The starting design is a 72-residue helical minibinder directed at a NERD domain-containing protein from Deinococcus. All structures and outcomes described here come from computation, and none has been measured.

Target sequence: MTFFKRLFKPKPVEPELDDPDDTEQEDTPPQPRPIPKGVGDILGEMPDEWLIRENVTIERMSVDYIAVSPYGVFCIFEPAKRGKVTATPRGLYVNGDKIEPLPTDVTGVLKPLRKYLGVPLEPIMVFRDSEIMGSEVGALKIFSPERLKTYLTFKVEYLHSDTELREVLKRINVLLEEAKKWRY

Starting binder: SPDFSPEELAWHLAMLREFLRRMKEVAKAVGNKPEFLETIRKLEKAIEEERVLEGFRIVQEFNRQLREWKAQ

Here is the predicted structure of the unmutated complex.
């Protein structure tokens, strides 16, 4: 079983389309296109000006997706928890349990990441298949996948220069290269 | 909009208000051109009247105006 297979086949990093059927297309019933179900699907549908980086780590803390675009730089978190999500001024709750720390807390990933990237960051946490009450906790937006799609689709364009966006991408790429050293 | 629950309506209106704030900041940064200010006023009215779908169309119009301005 092999150590090489695990190294060269990262489990969630390569987006593999979850085909419900492995059968050839000719036998597939006529189906509507699947609607987006999670963050990866939504970001994959964005226009080419949206540049996506996955699993970015800084100071041993992680961001599931960073989306770099003329509309801003978005830090997106997709926790596995599902159920009844409640966003209040007191905090974020899933099924009655308080979720902490948040990425926007003083000990969270947003502070060092904003300092490192040198631009404003928009933090968003997305819950799949959940009933969501409220829409934010402080600066952290709390969305369903459908609300994420609406928000990103209609976001008003920022006046970021191309140079700023390229520098942000360069710095993100440095973090991704450093993470590879940790894995090996 | 007649298709939204009260909770969905509130969410969409909150998003339109955030986009309005952004539009005002961007318009100011590019000199408050009359066409940008007119589009902002239309969005303010759509939000006041809770006309969500029209509000999003107005945001799209603003982005189109801004892209044309950048292309000059």

The binder rests on the target with its first and third helices. On helix 1, W11 lies against target F143, R147 and T150, while F19 covers target Y151, F154, K155 and V156. On helix 3, N63 hydrogen-bonds to the backbone of a target loop at K155 and E157, and R67 and K70 pair with nearby target glutamates.

The first round makes the swaps R22→Q/R57→A. Binder R22 lies against target V156 and Y158, close to the like charge of K155, and R57 has no lasting contact. With the starting design as reference, predicted affinity increases. Q22 hydrogen-bonds to target Y151 and the backbone of V156, although binder E8 and E18 lose their salt bridges. Relief of charge repulsion is a plausible reason, but the swaps are not tested separately. This variant becomes the running best.

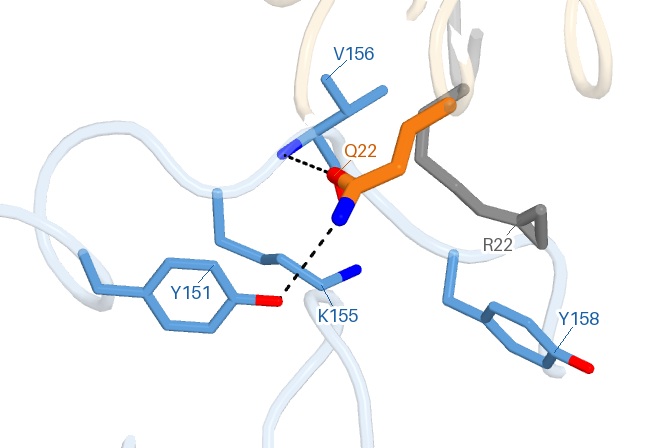
R22→Q beside target Y151, K155, V156 and Y158, with the old side chain gray, the new one orange and target residues blue. Throughout, dashed lines are the polar contacts of just the one model drawn; the discussion ignores those that don't recur across predictions.

Next comes F56→Y, at a helix 3 residue that rests on target T150 and F154. This swap is predicted to strengthen the interaction. The tyrosine keeps both neighbors and also meets F4 and F8 near the target's N terminus, so a slightly longer aromatic side chain may fill the site more fully. Y56 is carried forward.

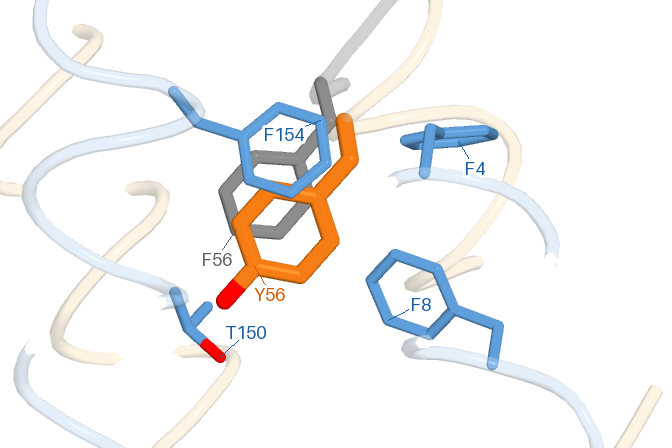
F56→Y with target F4, F8, T150 and F154.

W11→S/R67→T alters both contacting helices. Binder W11 spans target F143, R147 and T150, while R67 forms salt bridges with target E49 and E157 and a hydrogen bond with Y71. Modelled with the target, the variant is seemingly a far weaker binder and is set aside. No reliable placement emerges, so its contacts cannot be read. Losing either the large ring or the charge pairing could be responsible.

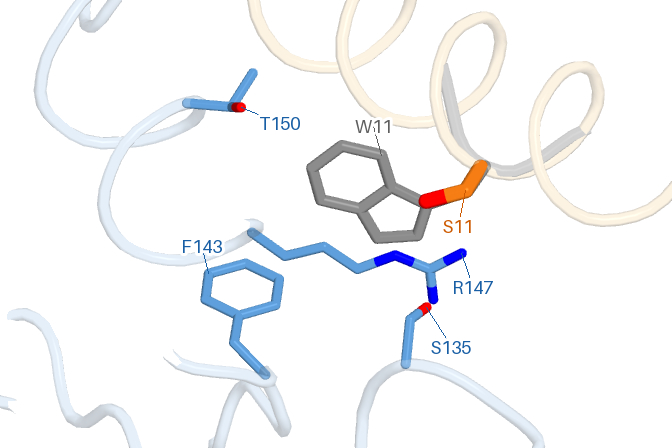
W11→S, overlaid on the earlier design's pose, with target S135, F143, R147 and T150.

E18→R/Q22→K puts two positive charges on helix 1. Binder E18 touches target K141, and Q22 hydrogen-bonds to target Y151 and the V156 backbone. Predicted affinity falls sharply, and the pair is dropped. R18 finds a salt bridge with target E136 but sits near the like charge of K141, while K22 lies on V156 and Y158 without the glutamine's hydrogen bonds. Added positive charge probably suits this lysine-bearing surface poorly.

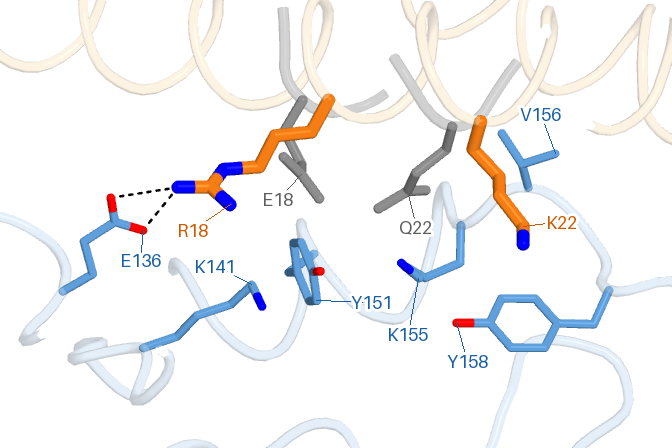
E18→R/Q22→K among target E136, K141, Y151, K155, V156 and Y158.

The following round tries A57→E, where the binder's alanine only grazes target F4. The complex is computed to bind about as tightly as the running best, which stays in place. E57 rests against F4 and binder H12 meets target F8, but these peripheral contacts appear to add little.

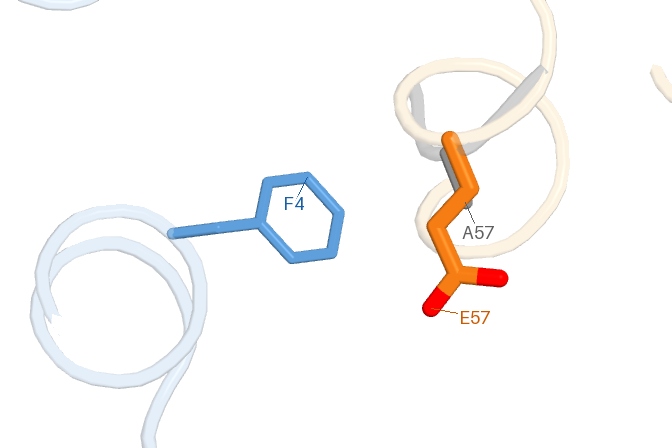
A57→E next to target F4.

W11→F exchanges the binder's indole, spread over target F143, R147 and T150, for a smaller aromatic ring. The change decreases predicted affinity and is not kept. F11 still touches R147 and T150 but no longer reaches F143. Since this swap is made alone, it suggests that the breadth of tryptophan matters, beyond its being aromatic.

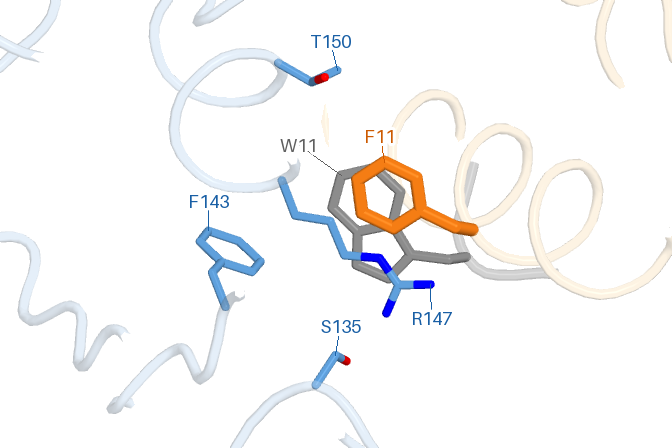
W11→F with target S135, F143, R147 and T150.

L66→I changes the branching of a helix 3 side chain that lies against target E157 and L159. Relative to the running best, modelled affinity is roughly maintained. The isoleucine only brushes those residues, which implies that close packing here is not critical. The running best keeps its leucine.

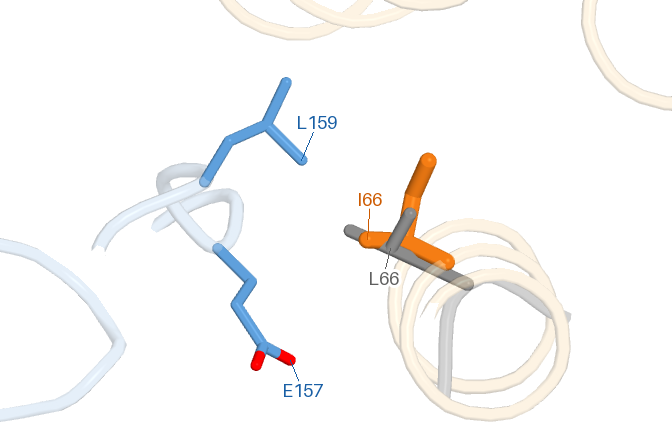
L66→I beside target E157 and L159.

V52→A trims a helix 3 residue that makes only glancing contact with target F8. The swap is predicted to weaken the interaction, so V52 stays. Alanine has no persistent contact with the target, but so small a loss hardly explains the result. The valine may help the binder's own packing.

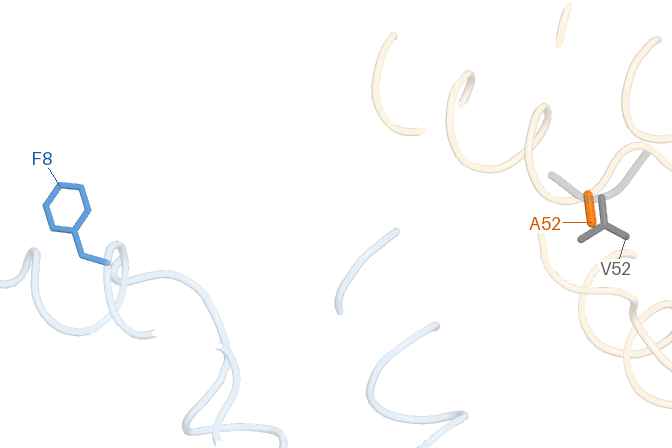
V52→A near target F8.

In E8→N/W11→F, the binder gives up a glutamate that skims target R147 along with the indole that covers F143, R147 and T150. In the model this variant appears to bind far more weakly, and it is discarded. N8 still only skims R147, F11 touches F143 and R147 but misses T150, and binder R67 loses its salt bridge to target E49. Phenylalanine again fails to span the patch. The drop exceeds that of W11→F alone, perhaps because a negative charge near R147 helps even without close contact.

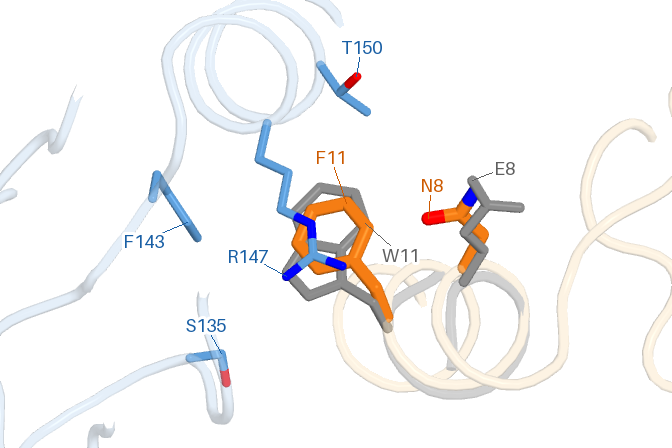
E8→N/W11→F with target S135, F143, R147 and T150.

The binder is next modified through A14→S/M15→I on helix 1, where A14 makes no regular contact and M15 touches target F143. Its computed affinity rises, and both swaps enter the running best. I15 lies against target F143 and Y151, while S14 stays clear of the target. Binder Q22 trades its earlier hydrogen bonds for one to target K155, and binder V59 and N63 settle against target V156 and E157, respectively. A branched hydrophobe fitting between aromatic rings is the likelier cause, though serine may contribute.

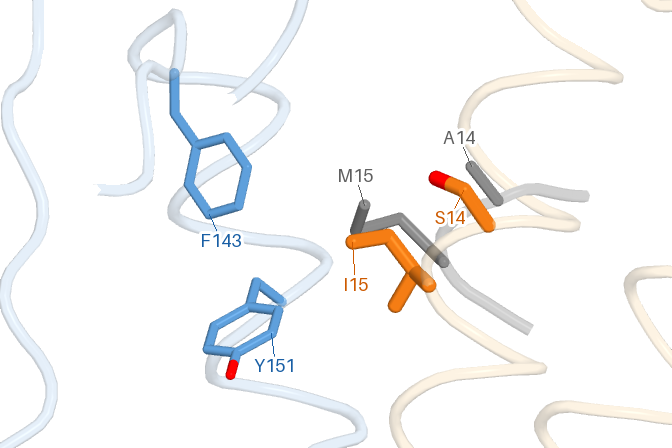
A14→S/M15→I with target F143 and Y151.

W11→A/L53→E removes the binder's ring from target F143, R147 and T150 and charges a helix 3 position with no stable target contact. The complex is expected to bind less tightly than the running best, and neither swap is kept. A11 touches only R147, E53 finds no partner, and the salt bridges from binder E7 to target R147 and from binder R67 to target E49 disappear. Lost coverage at position 11 is the probable cause, although the contacts do not explain why the drop is milder than with E8→N/W11→F.

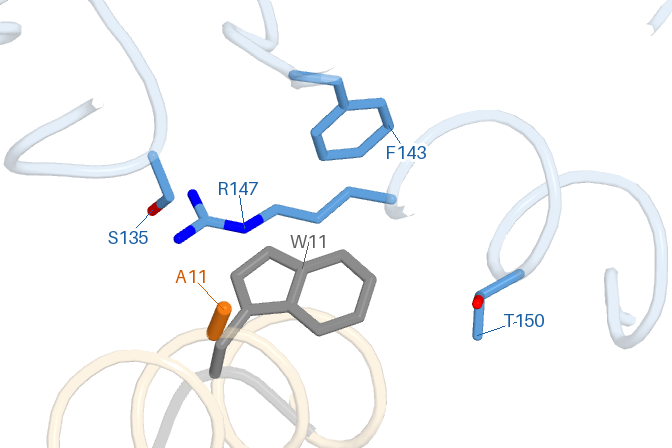
W11→A with target S135, F143, R147 and T150.

W11→K puts a flexible, charged chain in place of the binder's ring on target F143, R147 and T150. This change greatly decreases predicted affinity and is rejected. The model cannot settle on a bound arrangement. Lysine lacks a flat face and would bring positive charge up to R147, either of which could destabilize the complex.

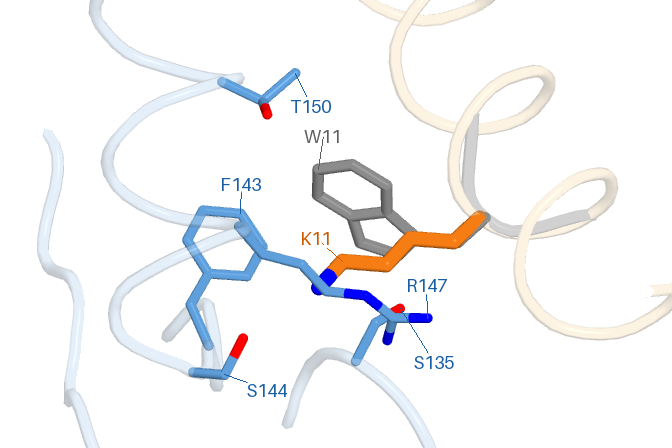
W11→K, overlaid on the earlier design's pose, with target S135, F143, S144, R147 and T150.

N63→T/R67→F addresses the polar stretch of helix 3. Binder N63 hydrogen-bonds to the backbone of target K155 and E157, and R67 engages target E49, E157 and Y71. Against the running best, predicted affinity decreases steeply, so both original residues stay. The binder shifts position, with T63 just brushing target V156 and F67 holding no contact. A new salt bridge from binder R21 to target E157 does not compensate. The polar network seems to fix the helix in place, though the share of each residue is unresolved.

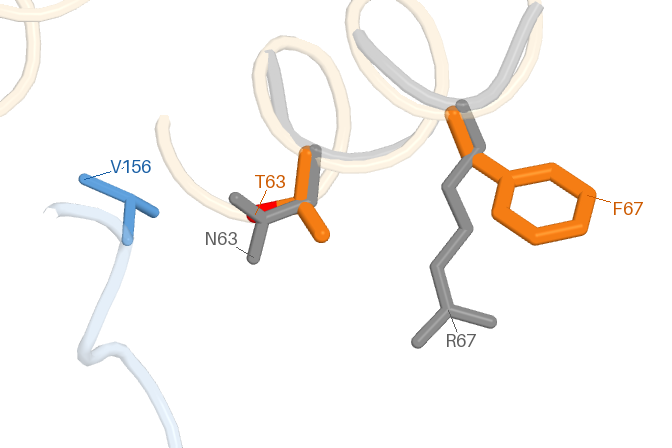
N63→T/R67→F near target V156, with the old binder overlaid on the new pose.

M23→V/Q60→V places valines where binder M23 touches target V156 and binder Q60 touches target F154. The pair is predicted to leave the interaction essentially alone and is not adopted. Each valine keeps its predecessor's partner, suggesting that a modest nonpolar surface suffices at these positions.

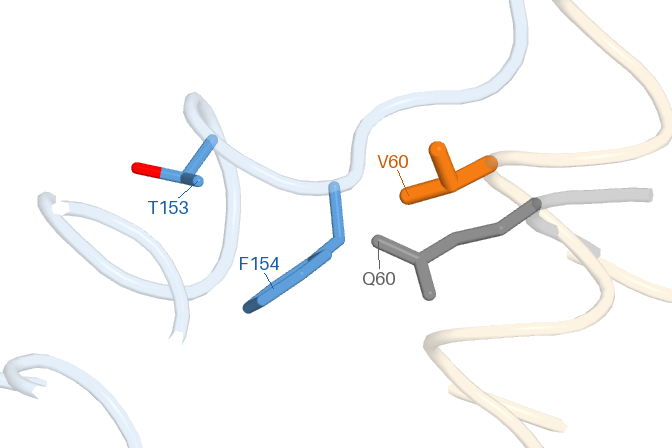
Q60→V beside target T153 and F154.

W11→N/V26→E makes two helix 1 residues polar: the tryptophan on target F143, R147 and T150, and a valine on target L159. The modelled variant is seemingly a much weaker binder and is left behind. The binder moves, and N11 makes only faint contact with R147. E26 meets target Y158 and the backbone of L159, but binder V30 leaves L159, and binder E7 and R67 lose their salt bridges to target R147 and E49. Reduced hydrophobic contact at both ends of the helix is a likely explanation.

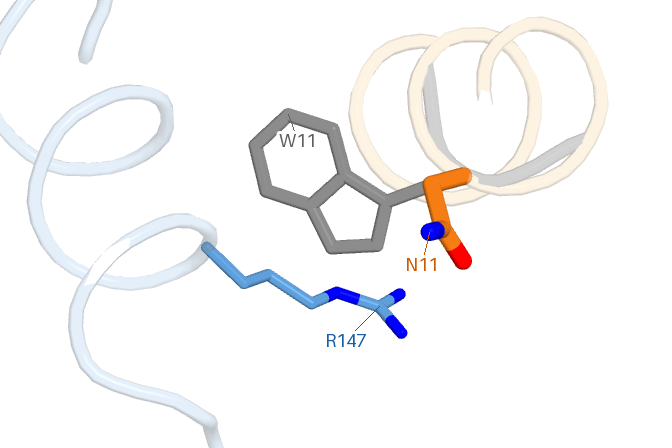
W11→N near target R147, with the old binder overlaid on the new pose.

The best design overall carries A14→S/M15→I/R22→Q/F56→Y/R57→A. It has a confidently modelled interface and is predicted to bind far better than the starting design.

Final binder: SPDFSPEELAWHLSILREFLRQMKEVAKAVGNKPEFLETIRKLEKAIEEERVLEGYAIVQEFNRQLREWKAQ

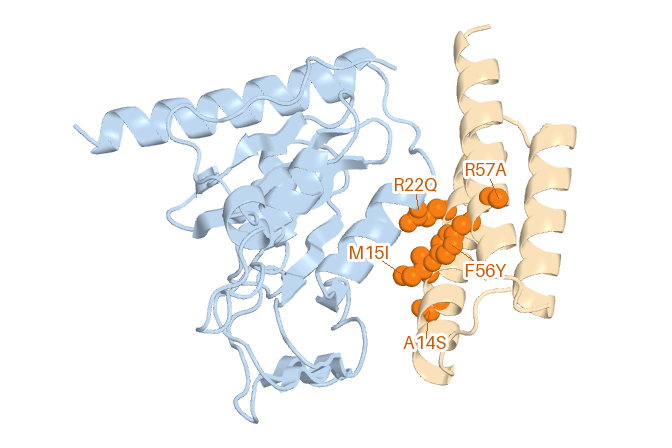
The whole final complex, with the target pale blue, the binder pale orange and the side chains that differ from the start as orange spheres.

For this target, the predictions favor a broad aromatic side chain at binder position 11, covering target F143, R147 and T150. Every variant lacking that tryptophan fares worse. Along helix 1, the preferred design has isoleucine at 15 against target F143 and Y151, and neutral glutamine at 22 beside target K155. Binder F19, never varied, lies at the center of the hydrophobic contact, while V26 and V30 rest on target L159.

On helix 3, the predictions favor tyrosine at 56 over target T150 and F154, although its contacts with target F4 and F8 do not persist in the final model. They also favor keeping valine at 52, asparagine at 63 for the target's loop backbone, and arginine at 67 for target E49 and E157. Binder positions 23, 57, 60 and 66 tolerate the swaps tried. The changes to avoid are a smaller or charged residue at 11, positive charges placed together at 18 and 22, and loss of the polar pair at 63 and 67.